The target is a bacterial protein containing a translation elongation factor SelB winged helix type 3 domain.

Target sequence: MRIDEVLQRIQGEYVEMPGLRLTAAQAQRLWGFERDVCNALLGALVDAKFLAQTRDGAFIRLDGARPTRSAVVKHGQNLAAA

Starting nanobody binder, numbered sequentially along the chain: EVQLLESGGGEVQPGGSLRLSCAASGFTDSSHIMSWYRQAPGKQREWVSVIFGSGRTLYAESVKGRFTISRDNAKNTLYLQMSSLRAEDTAVYYCAKLGLGGGGIYGQYWGQGTLVTVKP

All structures and outcomes described here are computed predictions rather than measurements, and real binding may differ.

## Step 1: G103Y

With G103Y in CDR3, the binder may well bind just as the starting design does, according to the prediction. The glycine's backbone hydrogen bond to target A48 gives way to a tyrosine contact with target P67. The binder shifts and its R56 loses a salt bridge to target D36, but its G102 takes over the A48 bond, perhaps compensating. The starting design remains the current lead.

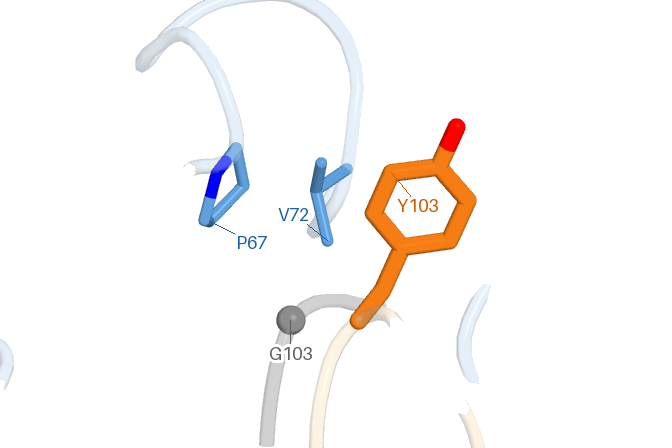
G103Y, with the old residue in gray, the new side chain in orange, and target P67 and V72 in blue. The close-ups each come from a single predicted structure, whose polar contacts are dashed; only those that persist from model to model count as bonds in the text.

## Step 2: Q108M

Q108M in CDR3, compared with the current lead, produces about equivalent predicted binding. Methionine rests against target D4 as glutamine does, and a shift in pose brings binder I33 against target I3. The amide appears dispensable at this stage, but the change is not kept.

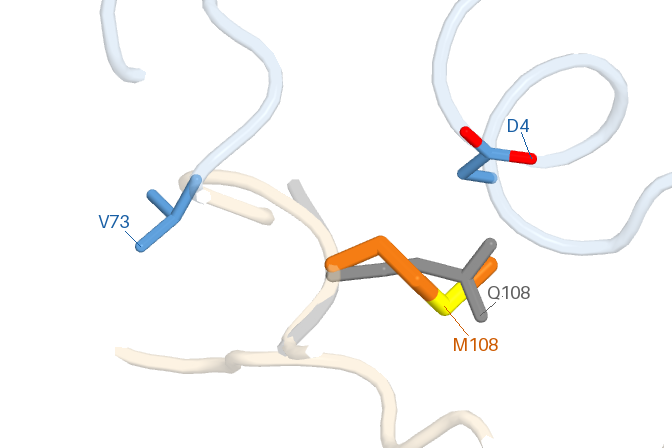
Q108M beside target D4 and V73.

## Step 3: Q108R

Once Q108R is introduced, binding is expected to fall far below that of the current lead. Arginine might seem a natural partner for the acidic target D4, yet the binder can no longer be placed reliably. Repulsion from nearby target R2 is one possible cause, consistent with the tolerance of uncharged methionine. Glutamine stays.

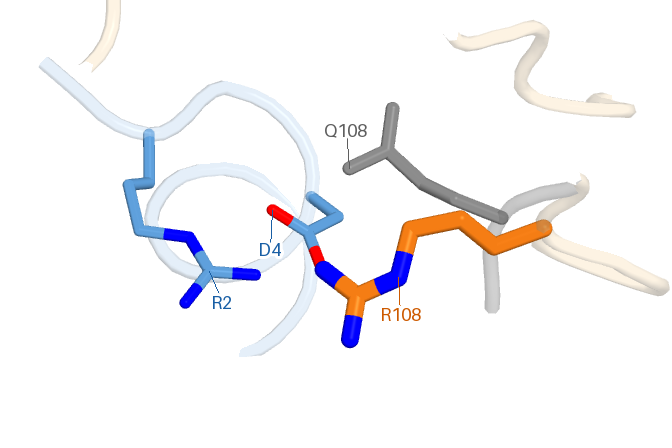
Q108R overlaid on the earlier pose, with target R2 and D4.

## Step 4: G107Y

With G107Y in place in CDR3, the binder is predicted to roughly match the current lead. Neither residue touches the target consistently. As the pose moves, binder Y106 meets target A48, while binder G103 loses its bond to that residue and binder I105 releases target L7 and Q11. The exchange brings no evident benefit, and glycine is retained.

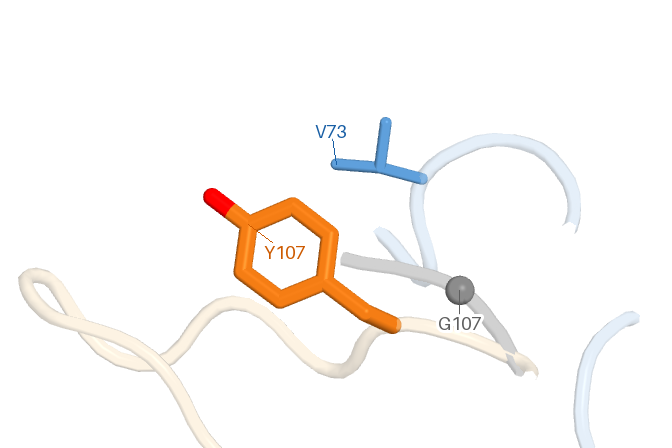
G107Y with target V73.

## Step 5: Y106D

The Y106D variant shows essentially no change in predicted affinity. This CDR3 tyrosine only grazes target R69, and aspartate finds no lasting partner despite its complementary charge. Binder I105 gains a contact with target Q11. The ring seems to contribute little, and the current lead stands.

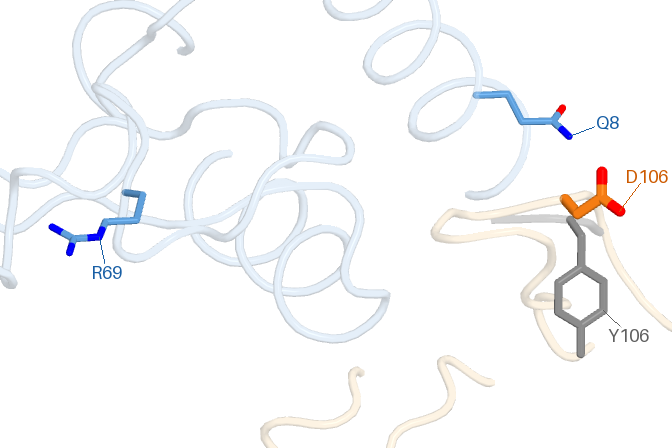
Y106D near target Q8 and R69.

## Step 6: R56H

For R56H in CDR2, the prediction is no appreciable difference. Arginine forms salt bridges with target E34 and D36, whereas histidine leans against target V37. The salt bridges may be worth little, as is common for charge pairs exposed to water, or the new contact may offset their loss. Arginine is kept.

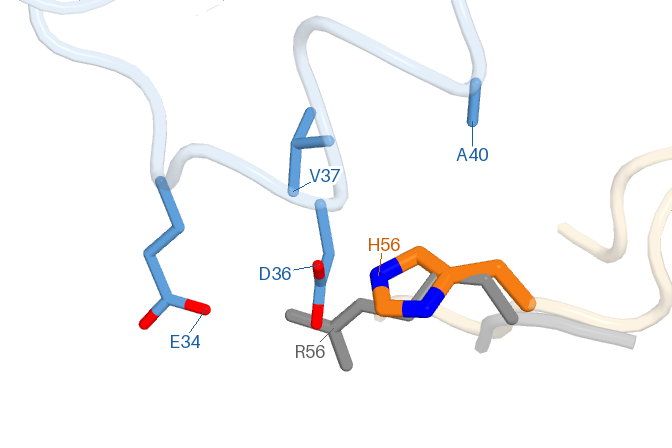
R56H among target E34, D36, V37 and A40.

## Step 7: L58P

With L58P in CDR2, the modelled binder may well hold the target as avidly as before. Leucine lies against target V37, which proline scarcely reaches in the shifted pose. This suggests that the leucine contact adds little to the interface. The change is set aside.

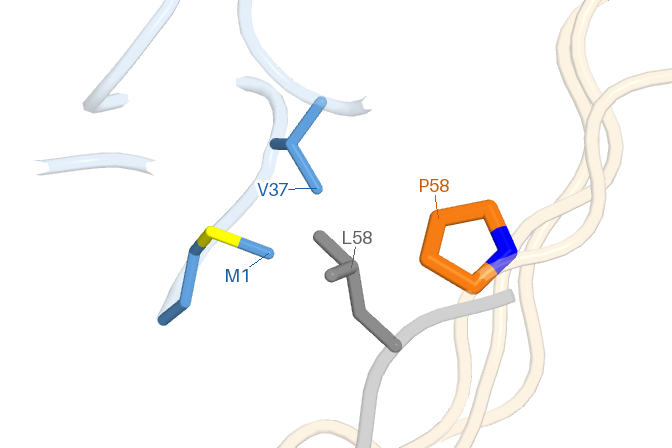
L58P with target M1 and V37.

## Step 8: L98K

L98K in CDR3 produces looser predicted binding than the current lead. Leucine contacts target D4, but the lysine variant has no dependable binding position. Although an acid is close by, so are the hydrophobic target I3 and L7, and burying a charge beside them is probably costly. Lysine is not adopted.

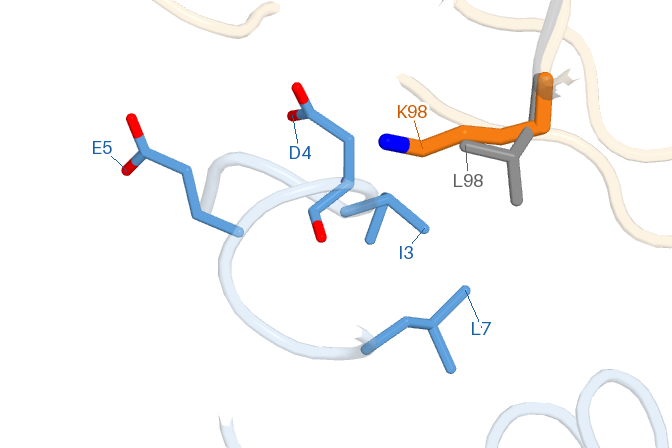
L98K overlaid on the earlier pose, with target I3, D4, E5 and L7.

## Step 9: L98I

Once L98I is made, binding is expected to increase relative to the current lead. Isoleucine preserves the contact with target D4 and adds I3 and L7 on the same helix. Since the two side chains are isomers, the gain probably comes from shape, with branching nearer the backbone fitting this hydrophobic face more closely. The variant becomes the current lead.

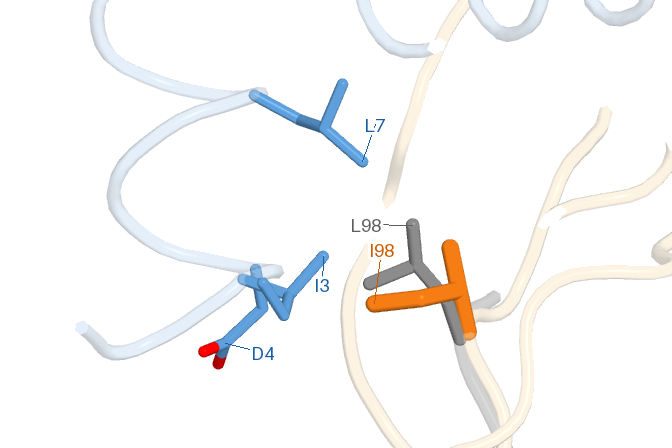
L98I against target I3, D4 and L7.

## Step 10: L58F

With L58F in place, the binder is predicted to outperform the current lead by a wide margin. Where leucine reaches only target V37, phenylalanine spans D36, V37 and A40, about a turn of helix. Its broad, flat ring plausibly covers surface that neither leucine nor proline can. L58F is carried forward alongside L98I.

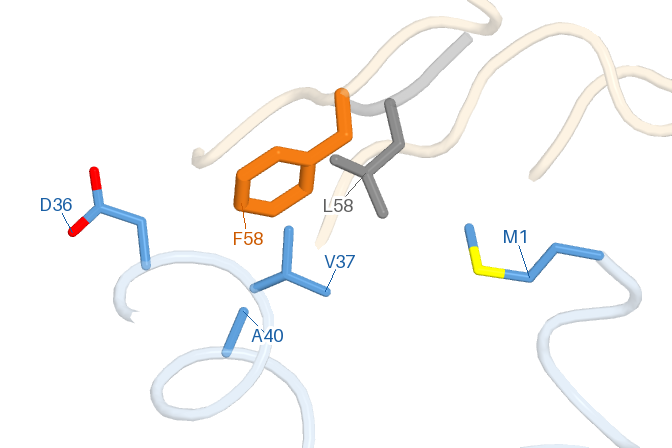
L58F with target M1, D36, V37 and A40.

## Step 11: G104D

The G104D variant, altered in CDR3, shows a loss in predicted affinity. In the current lead, this glycine shares a backbone hydrogen bond with target A48, whereas aspartate merely brushes target Q11. The pose shifts, and binder G103 gains a hydrogen bond to target Q11 as binder Q108 loses one to target D4. A charge without a partner probably suits this site poorly, and the change is dropped.

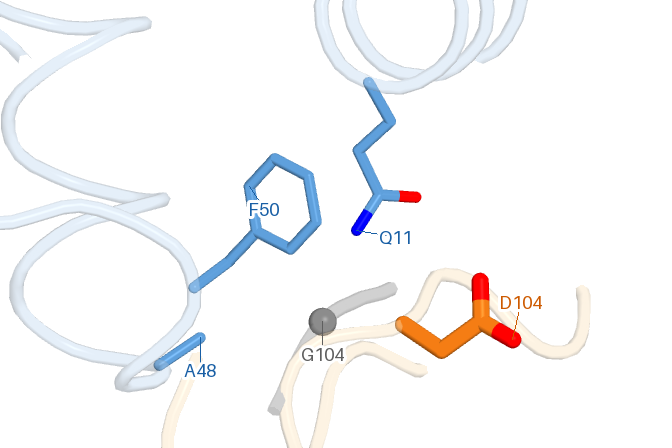
G104D near target Q11, A48 and F50.

## Step 12: G107T

For G107T, the predicted outcome is far worse than the current lead. The glycine has no persistent target contact, yet the threonine variant cannot be positioned with confidence, so contacts do not explain the result. Because tyrosine is tolerated in the starting design, size alone is an unlikely cause. Threonine's branching may instead disfavor the loop's conformation. Glycine remains.

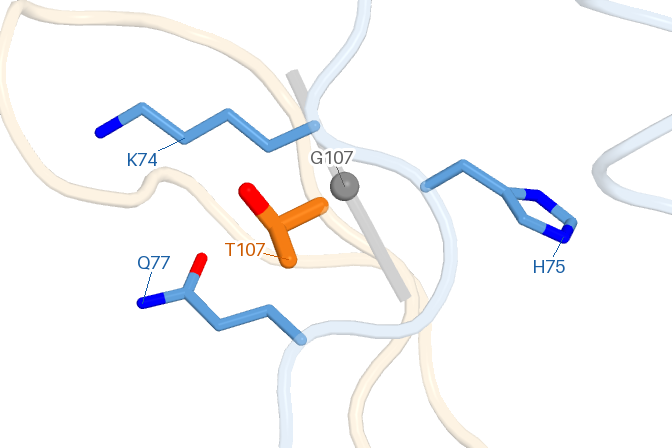
G107T overlaid on the earlier pose, with target K74, H75 and Q77.

## Step 13: I33S

With I33S in CDR1, the modelled binder may well bind far less avidly. Isoleucine makes only glancing contact with target I3, L7 and A44, but with serine no well-defined complex emerges. The larger, nonpolar residue may shield this hydrophobic patch from water or support the neighboring binder loops. It is retained.

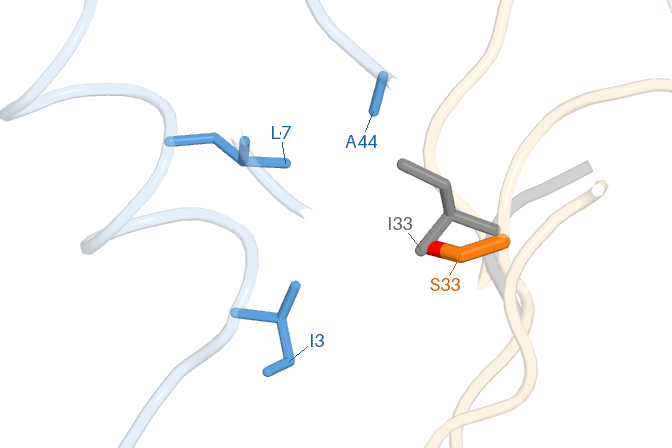
I33S overlaid on the earlier pose, with target I3, L7 and A44.

## Step 14: G104F

G104F, compared with the current lead, produces tighter predicted binding. Phenylalanine settles against target F50, and binder positions 103 and 104 give up their backbone bonds to target A48. In the shifted pose, binder G103, I105 and Q108 gain backbone hydrogen bonds to target Q11, Q8 and D4, respectively. Both the aromatic pairing and the reseated loop probably contribute. G104F joins the current lead.

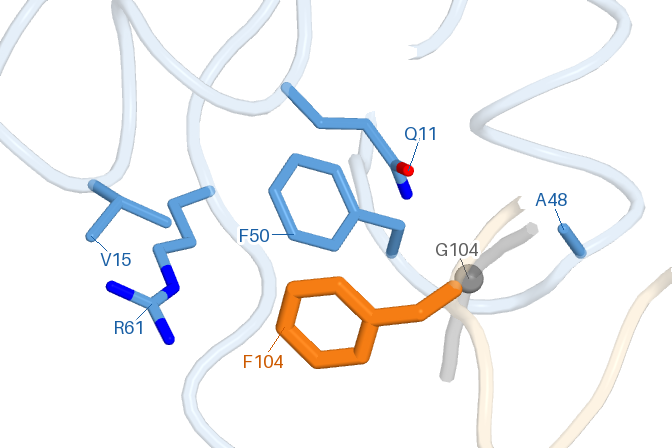
G104F with target Q11, V15, A48, F50 and R61.

## Step 15: F58A

Once F58A is introduced, binding is expected to decrease relative to the current lead. The ring's coverage of target D36, V37 and A40 shrinks to a faint touch on V37. This supports the inference that the position benefits from a side chain large enough to lie across the helix. Phenylalanine stays.

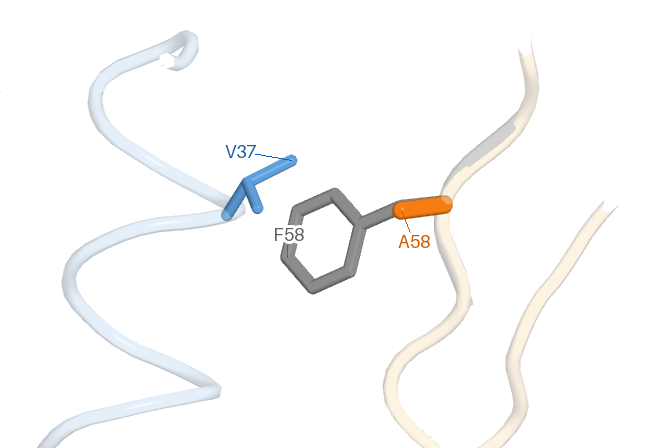
F58A beside target V37.

## Step 16: F58W

With F58W in place, the binder approximately matches the current lead in predicted binding. Tryptophan keeps target V37 but trades D36 and A40 for M1, I3 and F33, while binder R56 picks up target A40. Either aromatic residue appears to serve, and phenylalanine is kept.

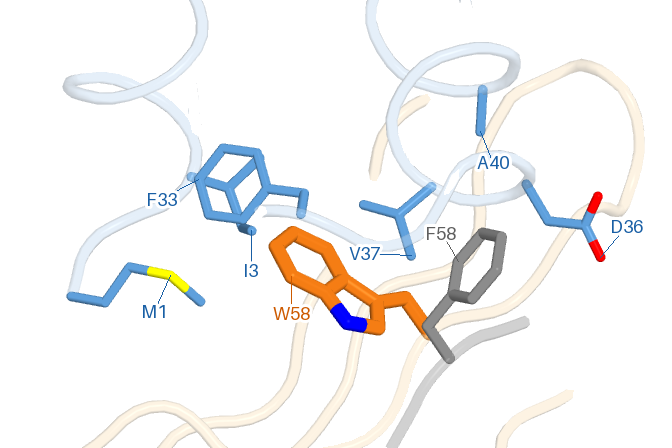
F58W among target M1, I3, F33, D36, V37 and A40.

## Step 17: I98N

The I98N variant shows a large loss in predicted affinity. Isoleucine fits against target I3, D4 and L7, whereas asparagine leaves the binder's placement uncertain. Asparagine is not much smaller but is polar, so this result, like that for lysine, points to a need for a hydrophobic side chain. Isoleucine remains.

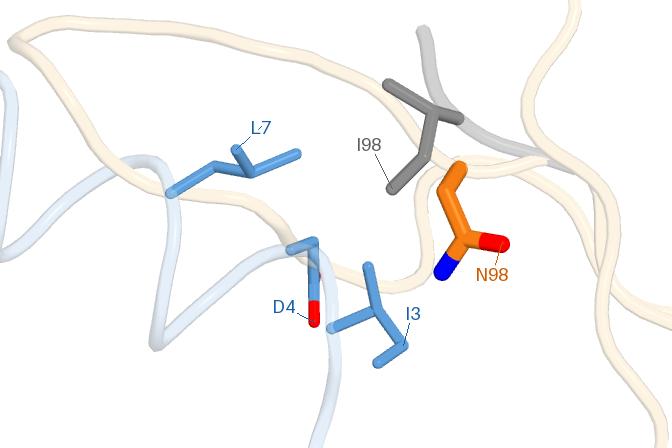
I98N overlaid on the earlier pose, with target I3, D4 and L7.

## Step 18: F104Y

For F104Y, the prediction is little or no difference. Tyrosine maintains the contact with target F50, reaches target P67 and forms a hydrogen bond to target R61. That bond may only repay the cost of removing water from the hydroxyl. The current lead is unchanged.

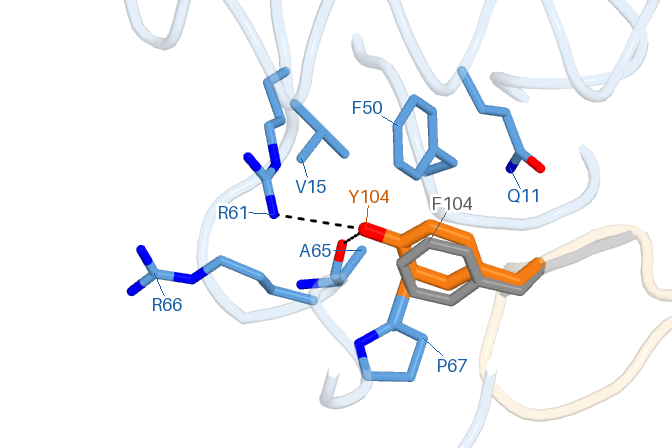
F104Y with nearby target residues, including F50, R61 and P67.

## What the predictions favor

The best design overall carries L58F, L98I and G104F. Its interface is modelled with confidence, and it is predicted to bind far better than the starting design.

Final sequence: EVQLLESGGGEVQPGGSLRLSCAASGFTDSSHIMSWYRQAPGKQREWVSVIFGSGRTFYAESVKGRFTISRDNAKNTLYLQMSSLRAEDTAVYYCAKIGLGGGFIYGQYWGQGTLVTVKP

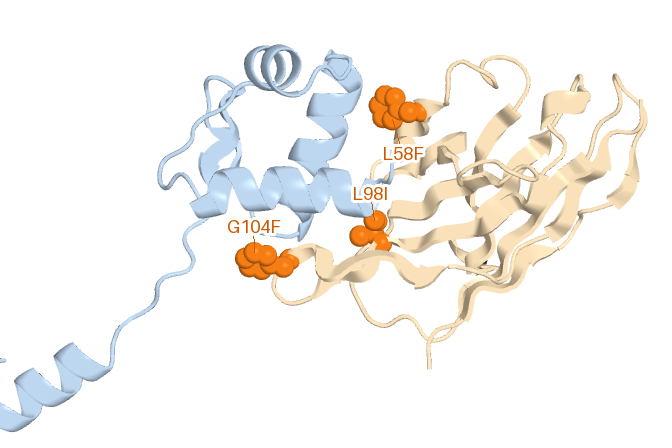
The final complex, with the target in pale blue, the binder in pale orange and the side chains that differ from the start as orange spheres.

The predictions favor well-fitted hydrophobic side chains on and beside the target's helices. At binder position 98, they prefer isoleucine against target I3, D4 and L7. Position 58 is best served by phenylalanine or tryptophan over target V37, and position 104 by phenylalanine or tyrosine against target F50.

Around these sites, binder Y37, W47 and V50 engage the target's N-terminus, and binder F52 covers target A40, L41 and A44. Binder L100 meets target A48, while binder I105 lies along the first helix with backbone hydrogen bonds to target Q8 and Q11. These binder positions are not varied, so their preferences remain untested.

The predictions disfavor lysine or asparagine at binder position 98, alanine at 58, aspartate at 104 and arginine at 108, and extra polar contacts do not necessarily help. They also favor keeping binder I33 over serine and G107 over threonine, since a residue with little direct contact can still matter greatly to the modelled complex.